Replacing residues in a nanobody against DjlA

The target is a bacterial co-chaperone DjlA N-terminal domain-containing protein, possibly just one domain of it: MIKNLFKKQKKESQNNKNILIIALLVHAAKIDENYTEIEKDIIKKVIMQLNQINLDESEKLLKLAEKKEEESNQIVEFTREIKKYSMEFRLKIIEIIWKIVYSDDTSDIYESNLIRRICGLLYIPDKYNGIIRTKVKNIEKKI

The starting nanobody, numbered sequentially along its chain, is: DVQLVESGGGLVQPGGSLRLSCAASESLGFLDVMAWYRQGPGEQRELVAVILGSGSTKYADSVKGRFTISRDNAKNMVYLLMSNLRPEDTAVYYCNRFEGGPWGQGTQVTVSS

All the structures and binding effects that follow come from prediction, and none has been measured.

Is the Tyr59Trp candidate worth synthesizing if our goal is tighter binding? No, it is predicted to bind worse than the starting design. The binder's Tyr59, in CDR2, only grazes the target's Ile143, and with tryptophan there the complex has no reliable pose. So faint a contact does not explain the loss. The starting design remains the incumbent, the one to beat.

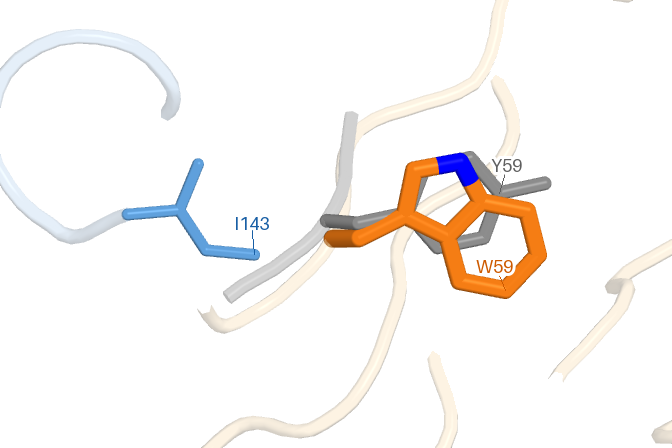
Tyr59Trp near the target's Ile143, with the old side chain in gray, the new one in orange and target residues in blue. Each close-up shows one of several predicted models, with close polar atoms joined by dashes; the description keeps to bonds found in a majority of the models.

What would you expect if we applied Leu52Ala to the binder? Expect much weaker binding, by prediction. Leu52, also in CDR2, rests against the target's Glu95 and Ile139, whereas the alanine candidate cannot be placed with confidence. Alanine keeps only a methyl group, which is probably too short to cover the greasy surface of Ile139. The incumbent stays.

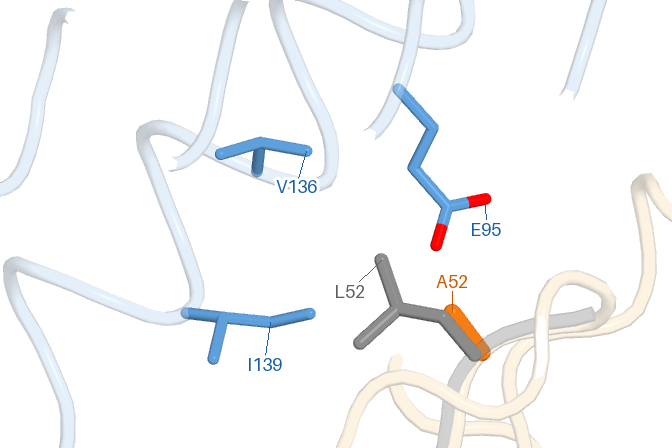
Leu52Ala laid onto the earlier design's pose, with the target's Glu95, Val136 and Ile139.

Before we put Ser54Arg on the order sheet, does it hurt binding? Yes, predicted binding suffers badly, and we keep the serine. In CDR2, Ser54 sits against the target's Lys92 and forms a hydrogen bond with its Glu95. Arginine might seem a natural partner for a glutamate, yet no dependable pose emerges. It likely needs more room than this site offers, and it brings positive charge close to Lys92.

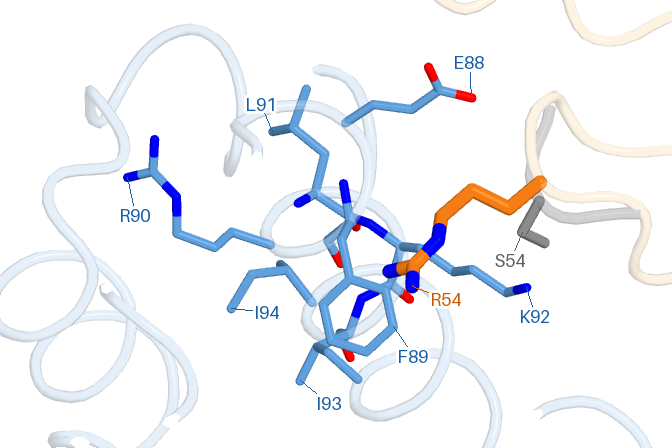
Ser54Arg laid onto the earlier design's pose, with the target's residues from Glu88 to Ile94.

Is Ser56Asp worth making for a tighter complex? Yes, it is predicted to bind better. The serine at this CDR2 position hardly reaches the target's Lys99, while the aspartate packs against that lysine and forms a salt bridge with it. A short acidic side chain appears to turn a near miss into a useful pairing of opposite charges. This candidate becomes the incumbent, and Asp56 is carried forward.

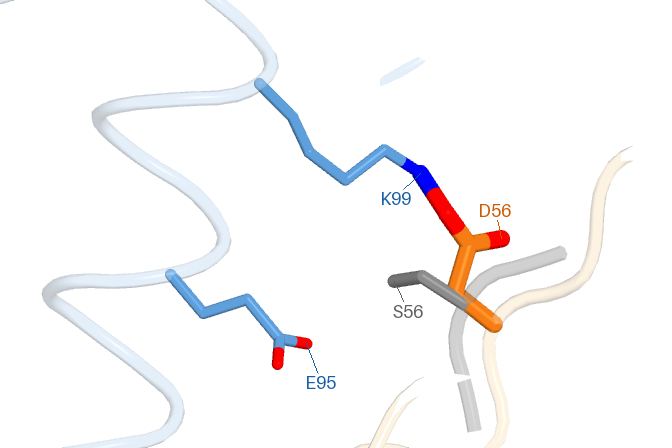
Ser56Asp with the target's Glu95 and Lys99.

What should we expect from Phe30His? Expect a large drop in predicted binding. The binder's Phe30, in CDR1, lies against Glu88, Leu91, Lys92 and Glu95 on a target helix, and the histidine candidate finds no convincing placement. Charged residues such as lysine and glutamate have hydrocarbon stems, which can join a leucine to make a nonpolar bed. Histidine's smaller, more polar ring probably suits that bed poorly, so Phe30 stays.

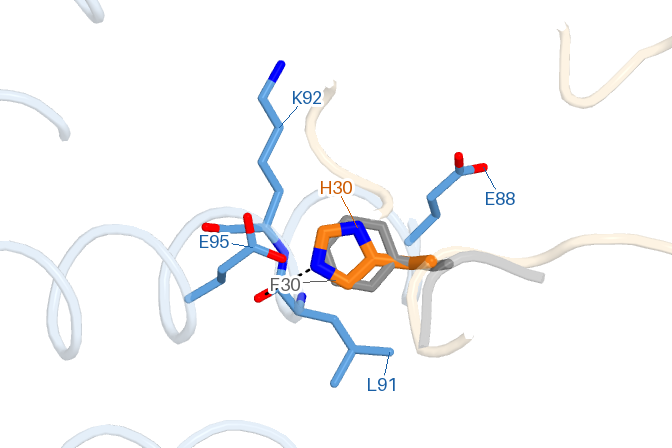
Phe30His with the target's Glu88, Leu91, Lys92 and Glu95.

Would Phe30Asn hurt binding if we ordered it? Yes, the prediction is far worse than for the incumbent. Asparagine offers a small polar amide where the phenyl ring covered the target's Leu91 and its neighbors, and the pose is again uncertain. Taken with histidine, this suggests that the ability to form hydrogen bonds is no substitute here for a broad nonpolar face. We set the candidate aside.

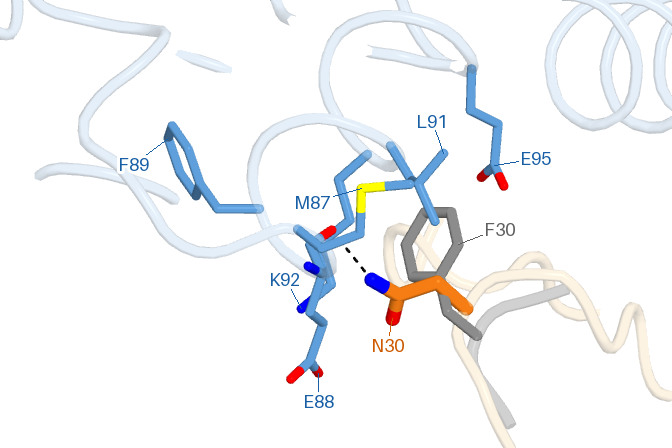
Phe30Asn with the target's Met87, Glu88, Phe89, Leu91, Lys92 and Glu95.

Does Phe98Val deserve synthesis if we want a stronger binder? No, it is predicted to bind far more weakly. In the incumbent, this CDR3 phenylalanine presses on the target's Asn138 and Ile139, and with valine the model cannot settle on a pose. Valine is hydrophobic too, but it is short and branches close to the backbone, so it presumably cannot span the same surface. Phe98 is retained.

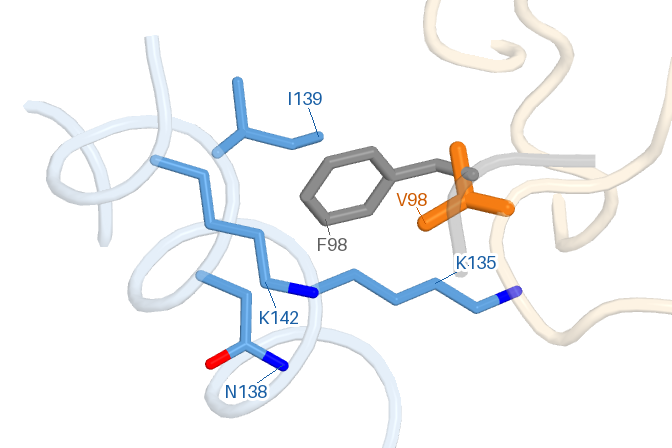
Phe98Val with the target's Lys135, Asn138, Ile139 and Lys142.

What do you expect Leu52Lys to do against the target? Expect binding to fall sharply, as modelled. The leucine's packing on the target's Glu95 and Ile139 gives way to an arrangement we cannot trust. Lysine has length and could in principle pair with Glu95, but it would put a charge beside Ile139 and near the target's own Lys99. That cost may outweigh any attraction, and the incumbent holds.

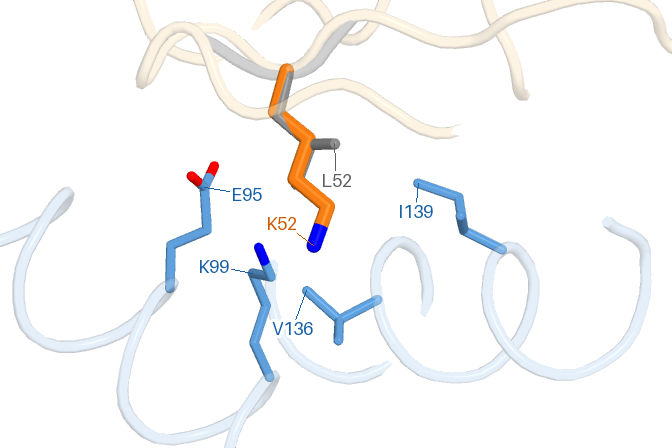
Leu52Lys laid onto the earlier design's pose, with the target's Glu95, Lys99, Val136 and Ile139.

Before Ser54Lys goes on the order sheet, does it harm binding? Yes, it is predicted to do great harm. We give up the serine that donates a hydrogen bond to the target's Glu95, and get no credible pose in return. Like arginine, lysine is long and positive, and it would have to fit beside the target's Lys92. A nearby acid is evidently not reason enough to add a base, and Ser54 remains.

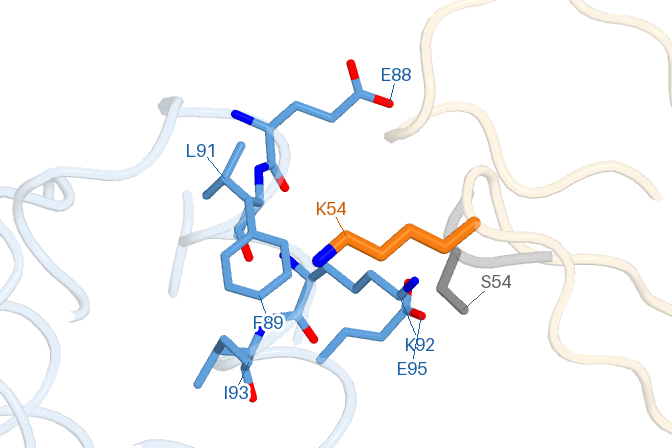
Ser54Lys laid onto the earlier design's pose, with the target's Glu88, Phe89, Leu91, Lys92, Ile93 and Glu95.

Is Leu31Gly worth synthesizing for tighter binding? No, its computed binding is much worse. Leu31 in CDR1 nestles against the target's Tyr128 and Ile132, while the glycine candidate has no well-defined position on the target. Glycine removes the whole side chain and makes the backbone more flexible. Lost hydrophobic packing, a looser loop or both could be responsible. The incumbent keeps its leucine.

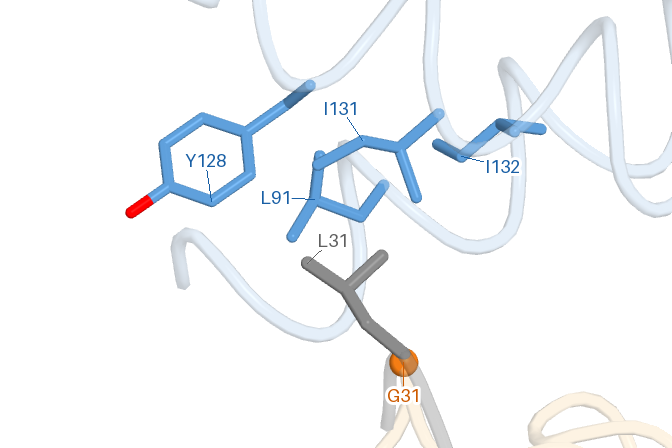
Leu31Gly with the target's Leu91, Tyr128, Ile131 and Ile132.

What would you expect if we introduced Ser54His? Expect far weaker binding, according to the prediction, so the incumbent stands. Serine fits against the target's Lys92 while bonding to Glu95, but histidine yields no trustworthy complex. Because histidine is usually uncharged, positive charge alone is unlikely to explain the results at this position. Arginine, lysine and histidine all exceed serine in size and all lack its hydroxyl, which points to a need for a small, well-placed hydrogen-bond donor.

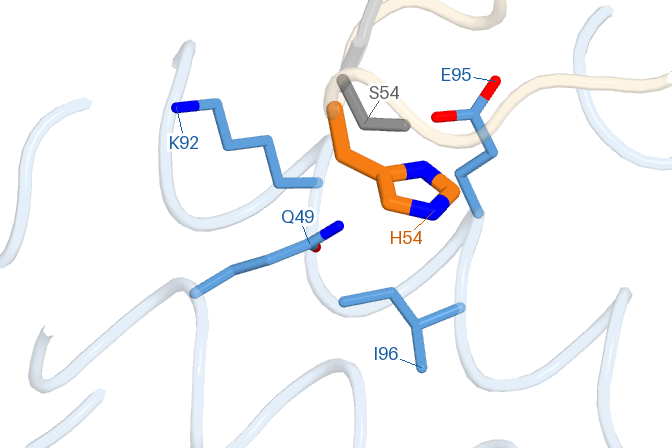
Ser54His with the target's Gln49, Lys92, Glu95 and Ile96.

Before we order Leu52Tyr, does it hurt binding? No, it is predicted to help. Tyrosine keeps the leucine's contacts with the target's Glu95 and Ile139 and extends to Lys99 and Val136. Elsewhere, the binder's Phe98 picks up packing on the target's Lys142, while Asp56 stops packing on Lys99 but keeps its salt bridge. A large, uncharged ring seems to provide the nonpolar coverage that neither alanine nor lysine could. Tyr52 joins Asp56 in the new incumbent.

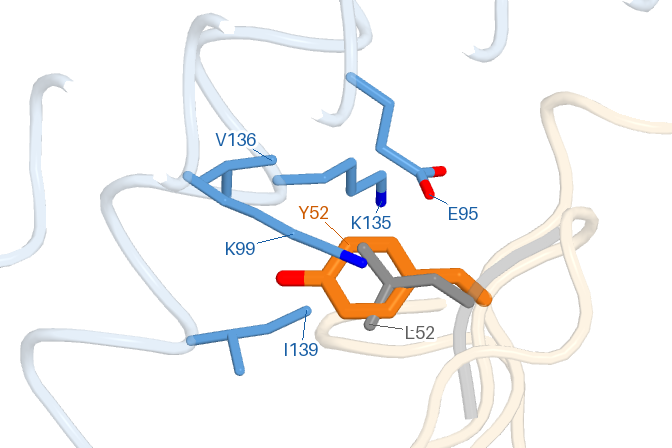
Leu52Tyr with the target's Glu95, Lys99, Lys135, Val136 and Ile139.

Is Tyr52Glu worth making if we are after higher affinity? No, predicted affinity falls steeply. The ring that lay across the target's Glu95, Lys99, Val136 and Ile139 is gone, and the pose becomes unreliable. Glutamate could be drawn to Lys99, but it would also face the like charge of Glu95 and the nonpolar Val136 and Ile139. With both charges faring badly here, the site appears to reward uncharged bulk. We keep Tyr52.

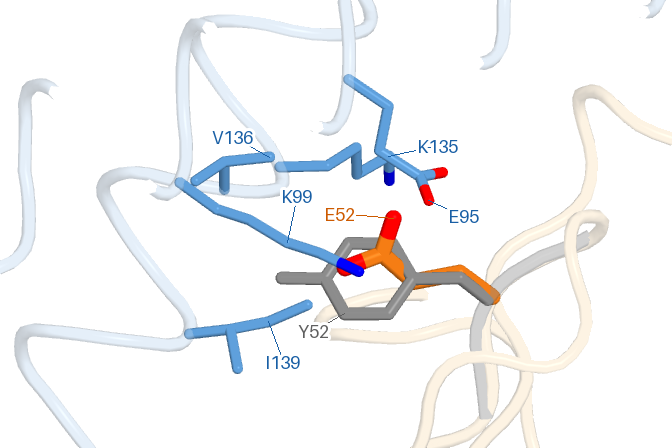
Tyr52Glu laid onto the earlier design's pose, with the target's Glu95, Lys99, Lys135, Val136 and Ile139.

What should we expect when Phe98Asn meets the target? Expect a heavy loss of predicted binding. The binder's Phe98 now covers the target's Asn138, Ile139 and Lys142, whereas the asparagine candidate cannot be positioned with any assurance. Valine is nonpolar and asparagine polar, yet both fare far worse, so the likeliest common cause is the missing large, flat ring. The incumbent is unchanged.

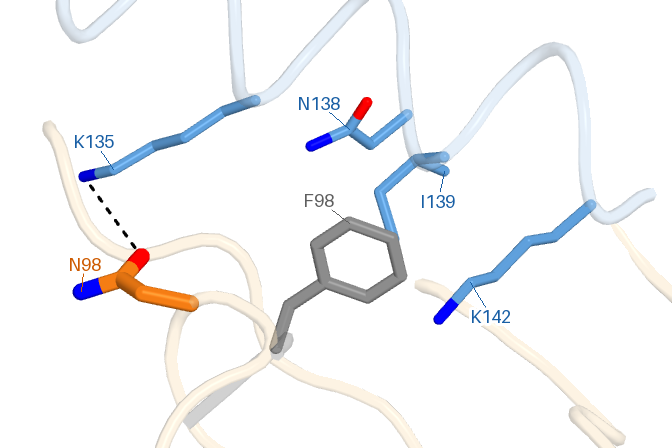
Phe98Asn with the target's Lys135, Asn138, Ile139 and Lys142.

If we put Tyr59Trp on the order sheet, this time in a binder carrying Leu52Tyr/Ser56Asp, does it hurt binding? No, it is predicted to be essentially neutral. Tryptophan brushes the target's Ile143 as lightly as tyrosine does, and the neighboring binder residue Lys58 gains a hydrogen bond to the backbone of Ile143 without any clear benefit. The same replacement scored worse in the starting design, so its effect may depend on the rest of the binder, though the contacts do not show why. Tyr59 stays.

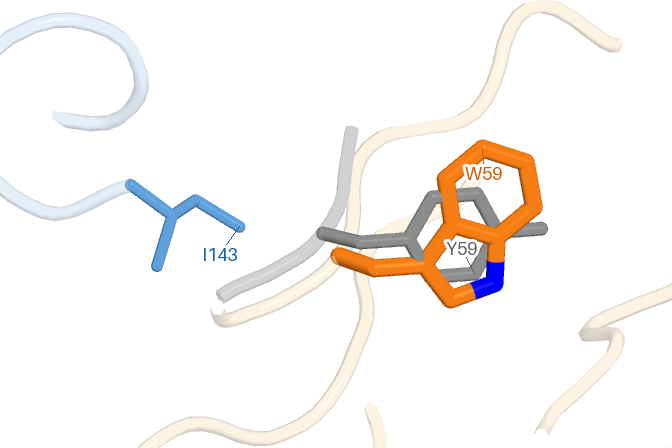
Tyr59Trp with the target's Ile143.

Is Val33Phe worth synthesizing if our goal is tighter binding? Yes, the prediction is for stronger binding. Valine at this CDR1 position packs only on the target's Lys135, while phenylalanine also reaches Glu95, Val136 and Ile139. Around it, the binder's Phe30 regains packing on Glu95, the backbone of Ser54 forms a hydrogen bond with Glu95, and Phe98 comes against Lys135. The ring probably fills space that valine left open, alongside the patch that Tyr52 covers. This candidate takes over as the incumbent.

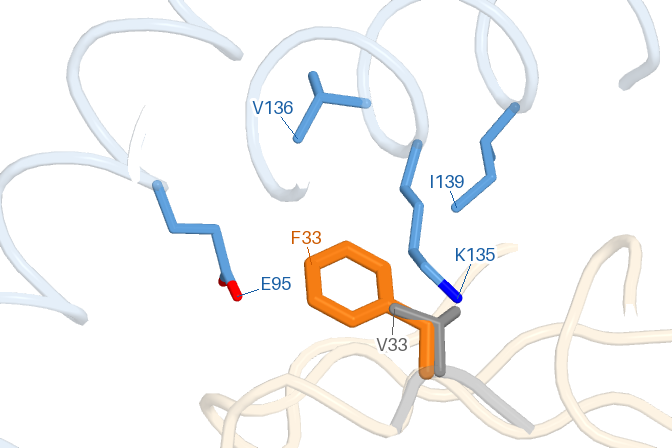
Val33Phe with the target's Glu95, Lys135, Val136 and Ile139.

The best design overall therefore carries Val33Phe/Leu52Tyr/Ser56Asp. Its interface is modelled with confidence, and it is predicted to bind far better than the starting design.

Its sequence is: DVQLVESGGGLVQPGGSLRLSCAASESLGFLDFMAWYRQGPGEQRELVAVIYGSGDTKYADSVKGRFTISRDNAKNMVYLLMSNLRPEDTAVYYCNRFEGGPWGQGTQVTVSS

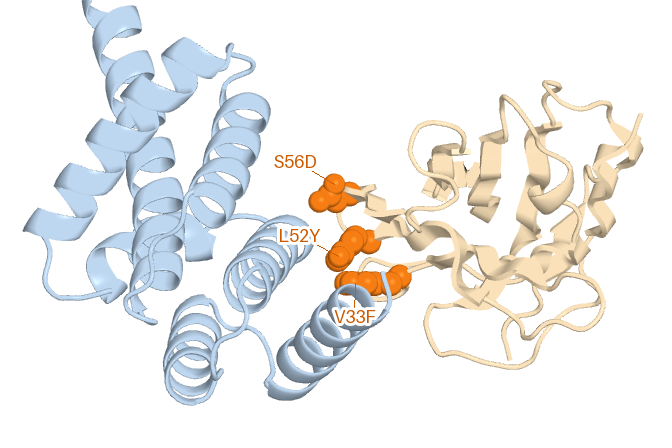
The whole final complex, with the target in pale blue, the binder in pale orange and the side chains that differ from the start as orange spheres.

So what does this target want from a binder? The predictions favor broad nonpolar coverage of its helical surface. The binder's Phe33 and Tyr52 lie over the target's Val136, Ile139 and Glu95, and Phe98 spans Lys135, Asn138, Ile139 and Lys142. Phe30 supplies a ring for the target's Leu91 and Lys92, and Leu31 a hydrophobic side chain for Tyr128, Ile131 and Ile132. The binder's Val50 and framework Leu47 add packing on Ile139 and Ile143 respectively, though neither was varied.

Around that core, the predictions favor precisely placed polar groups: a small serine at binder position 54 to bond with the target's Glu95, and an aspartate at 56 to pair with its Lys99. The modelled complex also has salt bridges from the binder's Lys58 to Glu140 and from its Glu99 to Lys142, whose worth is untested. The predictions argue against shrinking the side chains at binder positions 30, 31, 52 or 98, putting polar residues at 30 or 98, placing either charge at 52, or crowding 54 with a larger, basic side chain. Tryptophan at the peripheral position 59 brings no predicted gain.